Designing a minibinder against TssJ

A phenylalanine on a loop marks one part of the binding site on TssJ, a type VI secretion system lipoprotein from Paraburkholderia. Our binder is a 68-residue, three-helix protein.

Target sequence: MKRLRLFLALSVALLAGACATQPKPEARACDLYFEAAFNVNPDGQGRPAPILVGLYTLKSTAAFEASDFPSLQDRAKAVLADDLVSFEQIILLPGERKLIQRIADPGVRALGVVAGYRELDRHTWKATYALPADGAGSTFSFWPFTHERLVVQVKLSNGLIVRTMDWAHR

Starting binder: SNREEFLKFYDITLIFFAKLEKRKKKEGINGENAEITEEDDKEYLKFLKKNKKKLGKYGERLIAQLQQ

Modelled complex:
């Protein structure tokens, strides 16, 4: 009797251990700090204007990287298909700073950002940000955000820059 | 096209920012220290509402965003 109960308890412990060794993908909280320069989105005379910004959550970046501006702005679901998890647009004013808090659904691997510059050929208008893997190896052992909120900077000036927030230059 | 509609929205908003820039220059506020004030934001919202029909869907989106 005791050996059978011990064997069943050991078997249950082994099944529980197997489940614990394969962590499920989880939602990731993201803080997006948007920052538009006062002279953002200039015309030929340098006059600033509002800029339309698209925010994409993506399972992969290949289709996003291959897509042109009209496709991403107007036909995102068609050209991105199953890569696209969410899409939203905001408008930033010259000199505006804005915090947007979002949840990256399970399976999201990257953020895509598209900036609607008037003169697309003169500015970097598309960028991606790869979400860090949980405990993934890198040269930075201080990856403090693997279990906490991701903090991402989105800067708009002469071009679009998306990167991990550098608090020293905030 | 949506791009053409966005560019029309863009061109109309330049009217406001061109006037704002001229006003700040007359007030002696120039260069890199020019800032958009809370009063300027209120005037901008009023401008957008006055021009809502011309601005199309991007104008409607911006008005909604500013009123949140």

Every structure and binding outcome here is computed, not measured. Each round alters the incumbent, the best design so far. Residues belong to the binder unless marked as the target's.

1. Phe17 rests on target Pro50 and Pro94, while Ala18 grazes target Arg47. Does Phe17→Leu with Ala18→Trp improve predicted binding? Result: no, a regression. The variant cannot be placed reliably, so contacts offer no explanation.

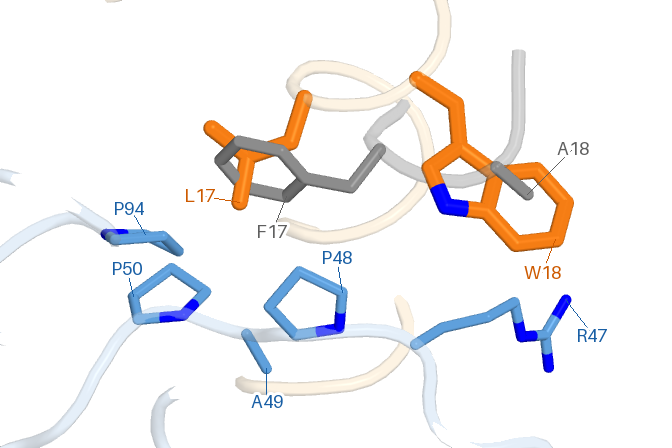
Phe17→Leu and Ala18→Trp near target Arg47, Pro50 and Pro94, with old side chains gray, new ones orange and target residues blue. These views use one predicted model apiece and draw its polar contacts as dashes; the text counts only contacts that most of the models share.

2. Phe6 lies against target Leu52 and Gly116, and Arg61 hydrogen-bonds to target Gln89. Do Phe6→Tyr and Arg61→Phe make the modelled binder less effective? Result: no, far more effective, and this becomes the incumbent. Tyr6 adds hydrogen bonds to target Asn41 and the backbone of target Leu52 and Gly116. Phe61 covers the target strand from Gln89 to Ile91. Either the new hydroxyl or the added nonpolar packing could be responsible.

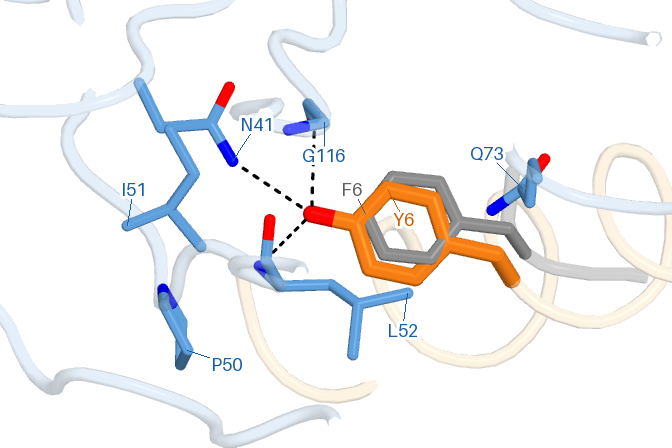
Phe6→Tyr beside target Asn41, Leu52 and Gly116.

3. In helix 3, Tyr58 touches target Leu52, and Leu62 touches target Ile91 and Leu93. With Tyr58→Gln and Leu62→Met, is the binder predicted to become less sticky? Result: yes, far less sticky. Met62 keeps both partners, but Gln58 only brushes target Ile91, and Tyr6 loses its hydrogen bonds. Removing a ring from a hydrophobic patch may be the cost.

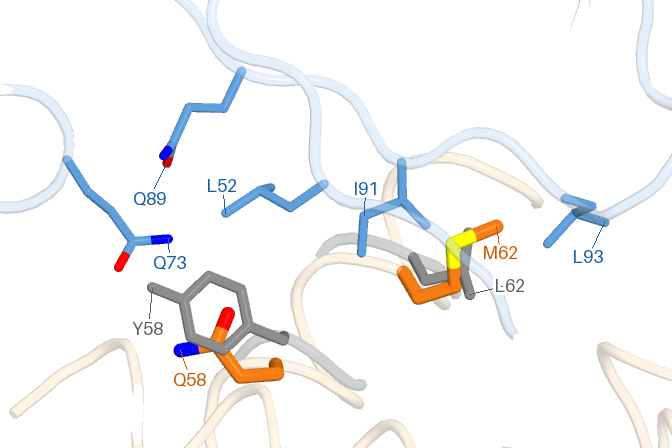
Tyr58→Gln and Leu62→Met near target Leu52, Ile91 and Leu93.

4. Phe17 sits on target Pro50 and Pro94, and Gln65 hydrogen-bonds to the backbone of target Ile91. Are Phe17→Ala and Gln65→Asp harmful or helpful to the modelled complex? Result: very harmful. No dependable pose emerges, though losing the ring, the amide donor or both is a plausible cause.

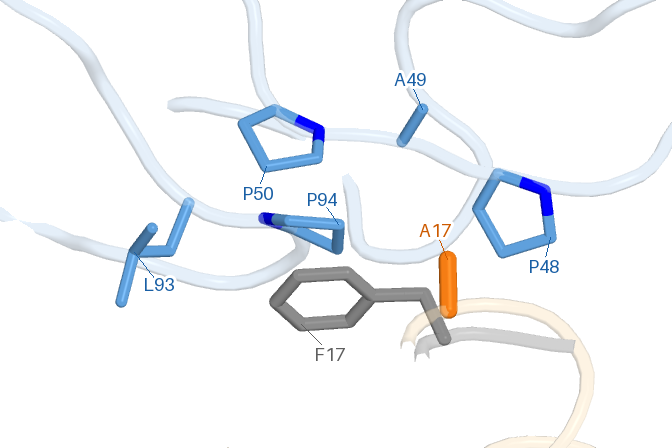
Phe17→Ala laid onto the earlier design's pose, near target Pro50 and Pro94.

5. Asp11 forms a salt bridge with target Arg118, and Tyr44 leans on target Leu93. Do Asp11→Glu and Tyr44→His improve computed binding? Result: no, a large regression. Glutamate preserves the charge, but the binder's placement is too uncertain to show what fails.

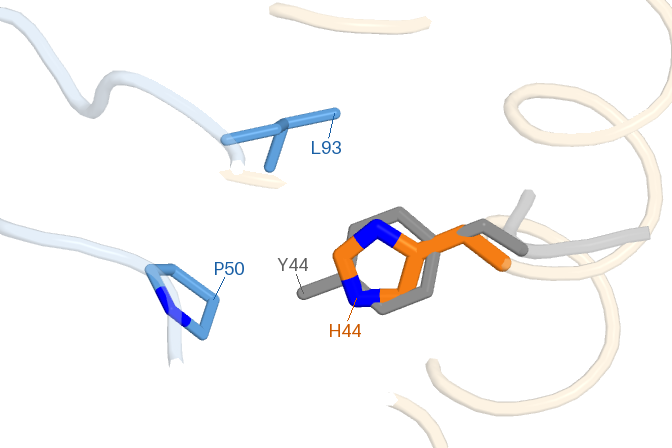
Tyr44→His near target Pro50 and Leu93.

6. Glu21 contacts target Phe38 and Pro48, while loop residue Gly31 skims that same phenylalanine. Do Glu21→Gly and Gly31→Trp render predicted binding less effective? Result: yes, less effective. Trp31 takes over both contacts as Gly21 lets go. Glycine may destabilize helix 1, or tryptophan may strain the loop.

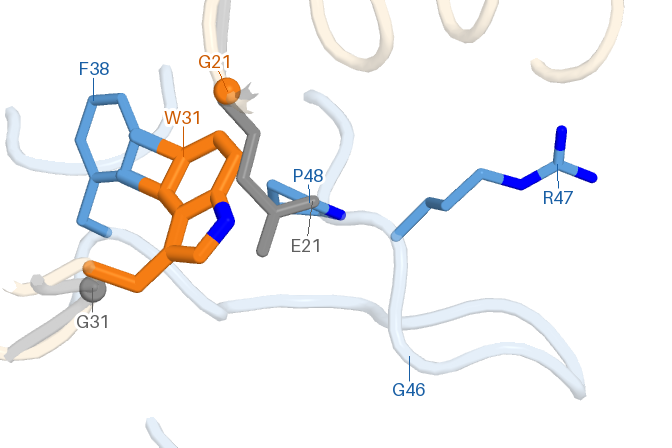
Glu21→Gly and Gly31→Trp around target Phe38 and Pro48.

7. Leu14 meets target Asp43 and Arg47, and Gly31 hardly reaches target Phe38. With Leu14→Ser and Gly31→Thr, does the modelled binder become less sticky? Result: no, stickier, giving a new incumbent. Ser14 hydrogen-bonds to target Arg118 and the backbone of target Pro48, while Thr31 stays peripheral. Tyr6 trades its hydrogen bonds for contact with target Phe69. Serine probably suits these polar surroundings, although neither change is tested alone.

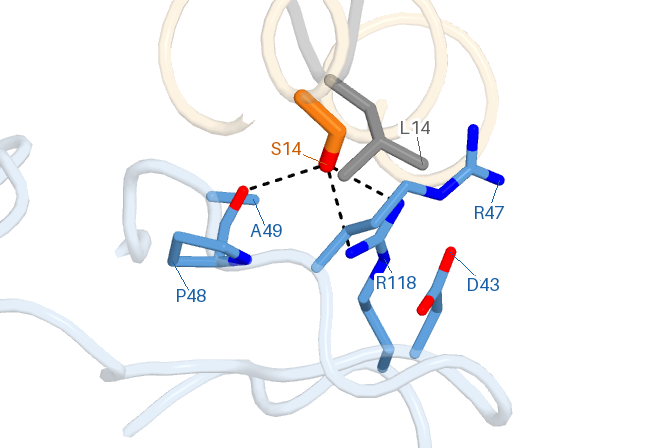
Leu14→Ser among target Asp43, Pro48 and Arg118.

8. Asp11 pairs with target Arg118, and Phe17 now spans target Pro48, Pro50, Leu93 and Pro94. Are Asp11→Val and Phe17→Met predicted to harm or help the complex? Result: they harm it. Val11 cannot form the salt bridge, and Met17 retains only target Pro94. Either loss could explain the decline.

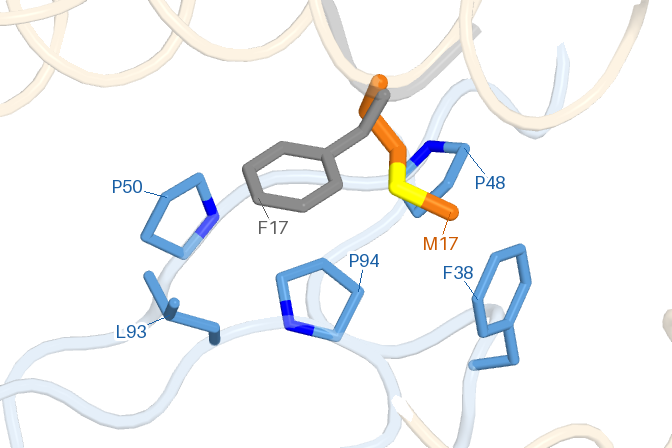
Phe17→Met beside target Pro48, Pro50 and Pro94.

9. Ser14 hydrogen-bonds to target Pro48 and Arg118, while Phe61 covers target Gln89 to Ile91. Do Ser14→Pro and Phe61→Ala represent an improvement in predicted binding? Result: no, a large regression. Pro14 touches target Arg47 but makes neither bond, and Ala61 has no lasting contact. Proline may also distort helix 1.

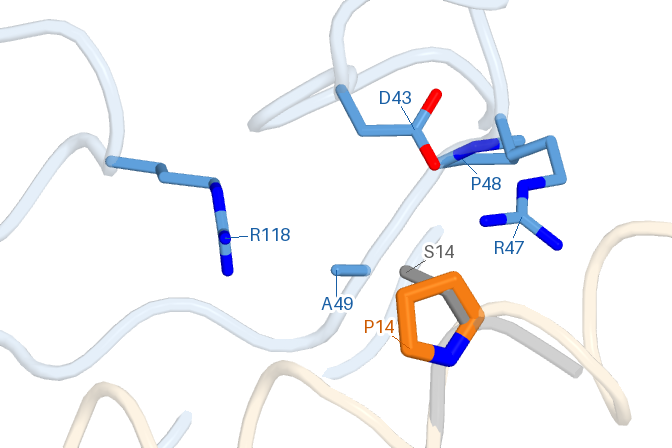
Ser14→Pro near target Arg47, Pro48 and Arg118.

10. Lys24 lies along target Phe38, and Gln65 bonds to the backbone of target Ile91. Do Lys24→Val and Gln65→Ile leave the modelled binder less effective? Result: yes, less effective. Val24 keeps its partner, but Ile65 disengages and Phe61 loses target Gln89 and Ile90. The glutamine's hydrogen bond may hold helix 3 against this strand.

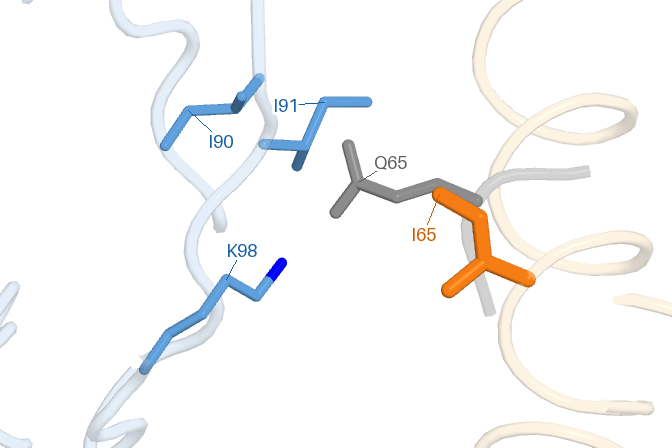
Gln65→Ile near target Ile90, Ile91 and Lys98.

11. Ser14 bonds to target Pro48 and Arg118, and loop residue Glu35 touches target Arg97. With Ser14→Trp and Glu35→Tyr, is the binder expected to be less sticky? Result: yes, less sticky. Tyr35 hydrogen-bonds to the target's own Glu35 and Arg97, but Trp14 rests on target Arg47 without serine's bonds. Its bulk may also explain why Phe17 loses target Pro48.

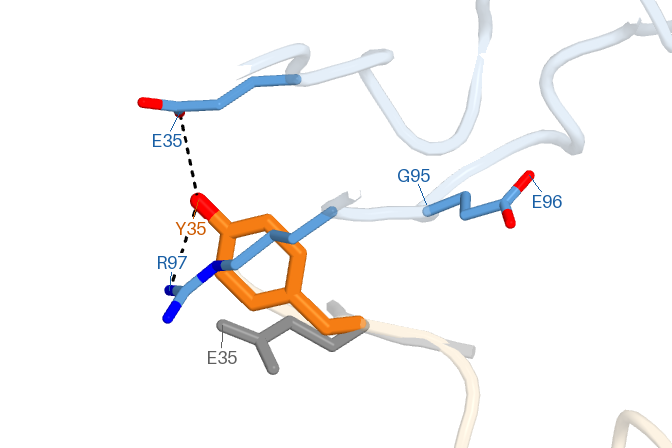
Binder Glu35→Tyr beside target Glu35 and Arg97.

12. Arg3 touches target Leu120 and bonds to the backbone of target Tyr117 and Arg118, while Leu66 grazes target Leu93. Are Arg3→Met and Leu66→Glu harmful or helpful to the predicted complex? Result: roughly neutral, so the incumbent stays. Met3 merely brushes target Pro70, and Glu66 remains marginal. Arginine's contacts appear dispensable, perhaps because helix ends are mobile.

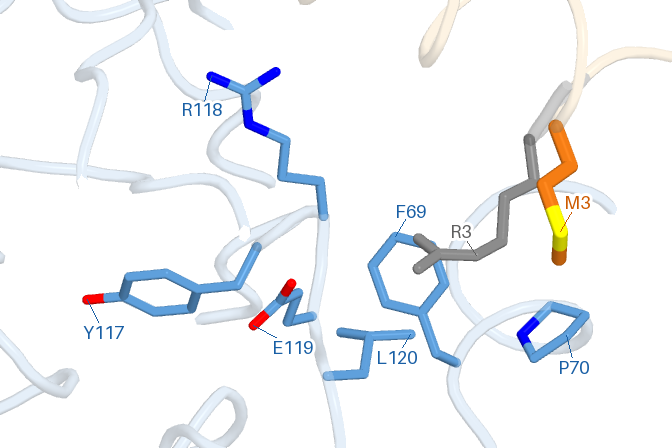
Arg3→Met near target Pro70, Tyr117, Arg118 and Leu120.

13. Tyr10 nestles against target Ala49 to Ile51 and bonds to the backbone of target Leu52 and Gly116. Thr13 touches target Pro50. Do Tyr10→His and Thr13→Val improve computed binding? Result: no, it is about the same, and neither is kept. Val13 preserves its contact, and His10 bonds to the backbone of target Asn41. Tyr6 takes over Tyr10's former backbone partners, which may compensate.

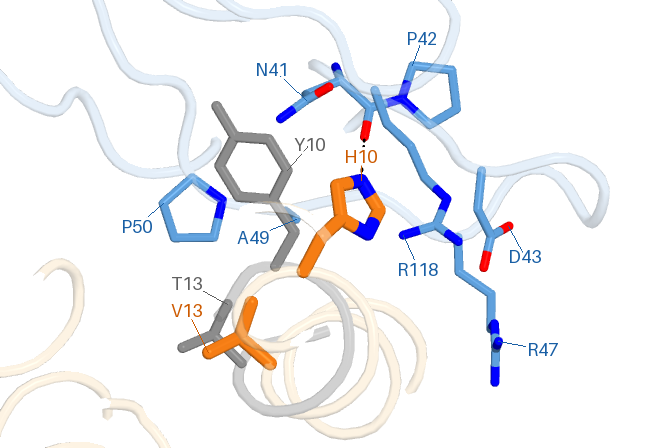
Tyr10→His and Thr13→Val near target Asn41, Ala49 and Pro50.

14. In helix 2, Asp41 scarcely reaches target Leu93, while Tyr44 presses against it. Do Asp41→Lys and Tyr44→Leu make predicted binding less effective? Result: no, more effective, and both enter the incumbent. The new residues each contact target Leu93, and Lys41 forms a salt bridge with target Glu96. Reversing the charge near that acid plausibly helps, though leucine may contribute too.

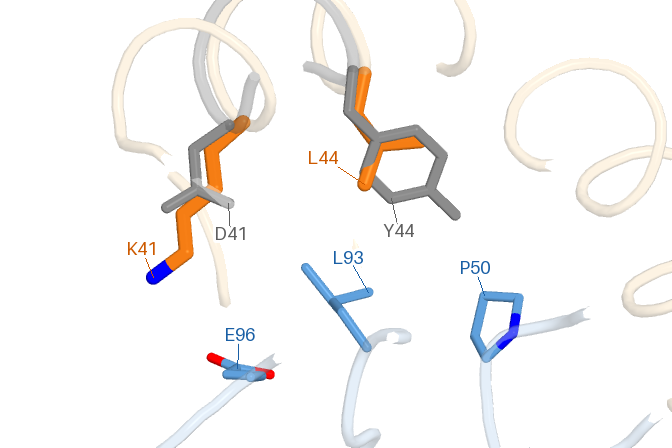
Asp41→Lys and Tyr44→Leu beside target Leu93 and Glu96.

15. Phe17 covers target Pro48, Pro50, Leu93 and Pro94, and Gln65 bonds to target Ile91. With Phe17→Arg and Gln65→Ser, does the modelled binder become less sticky? Result: yes, far less sticky. Arg17 keeps only target Pro48 and Pro94, and Ser65 just skims target Lys98. Charge probably suits the nonpolar patch poorly, and serine seems too short for the backbone bond.

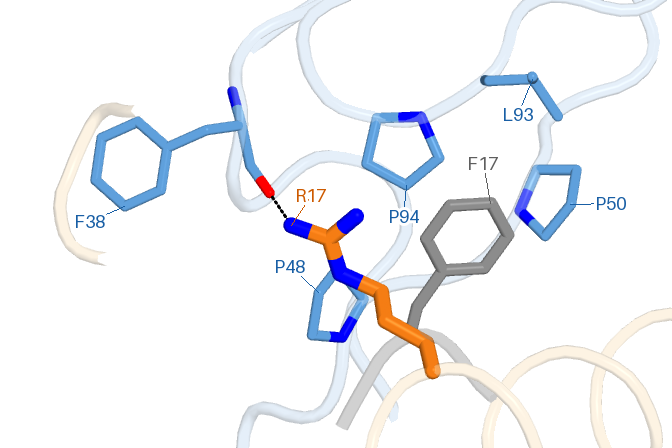
Phe17→Arg among target Pro48, Pro50, Leu93 and Pro94.

16. Glu21 touches target Phe38, and Glu35 now forms a salt bridge with target Arg97. Are Glu21→Val and Glu35→Leu harmful or helpful to the computed complex? Result: roughly neutral, leaving the incumbent in place. Val21 adds target Pro48, while Leu35 still touches target Arg97. Extra packing may offset the lost charge pair.

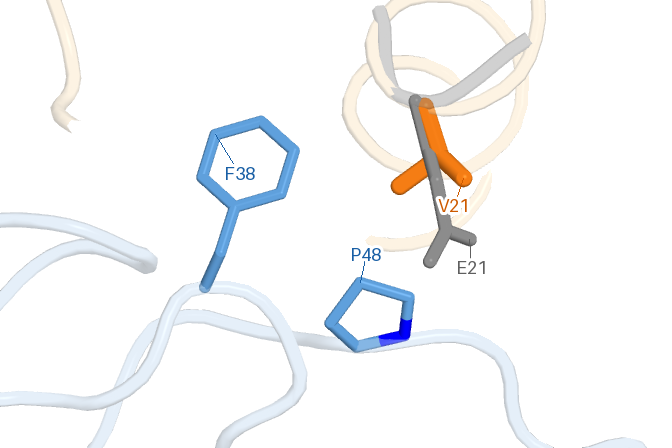
Glu21→Val beside target Phe38 and Pro48.

The best design comes from round 14 and is predicted to bind far better than the start. It carries Phe6→Tyr, Leu14→Ser, Gly31→Thr, Asp41→Lys, Tyr44→Leu and Arg61→Phe.

Final binder: SNREEYLKFYDITSIFFAKLEKRKKKEGINTENAEITEEDKKELLKFLKKNKKKLGKYGEFLIAQLQQ

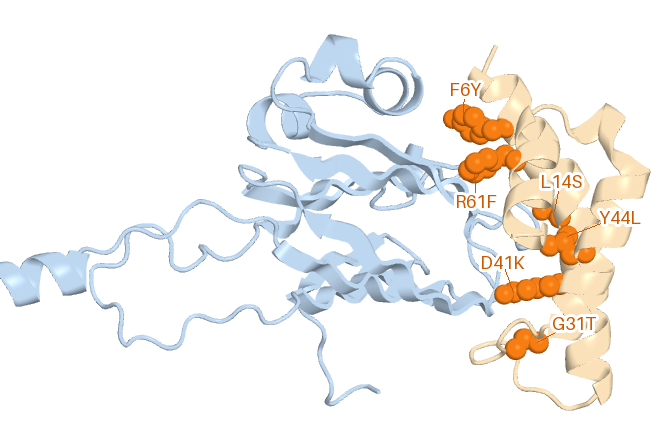
The final complex, with the target pale blue, the binder pale orange and side chains that differ from the start as orange spheres.

What does TssJ want from a binder? Every change comes paired, so preferences at single positions are inferences. On helix 1, the predictions favor Phe17 over the target's prolines, a small hydrogen-bonding serine at 14, and Asp11 opposite target Arg118. They also favor aromatics at 6 and 10, with one tyrosine bonding to the backbone of target Leu52 and Gly116.

Along the target's strands, they favor Lys41 opposite target Glu96, hydrophobic cover from Leu44, Tyr58, Phe61 and Leu62, and Gln65 reaching the backbone of target Ile91. Positions 3, 13, 35 and 66 appear more tolerant. The predictions argue against removing the rings at 17, 58 or 61, putting bulk or proline at 14, and giving up the amide at 65.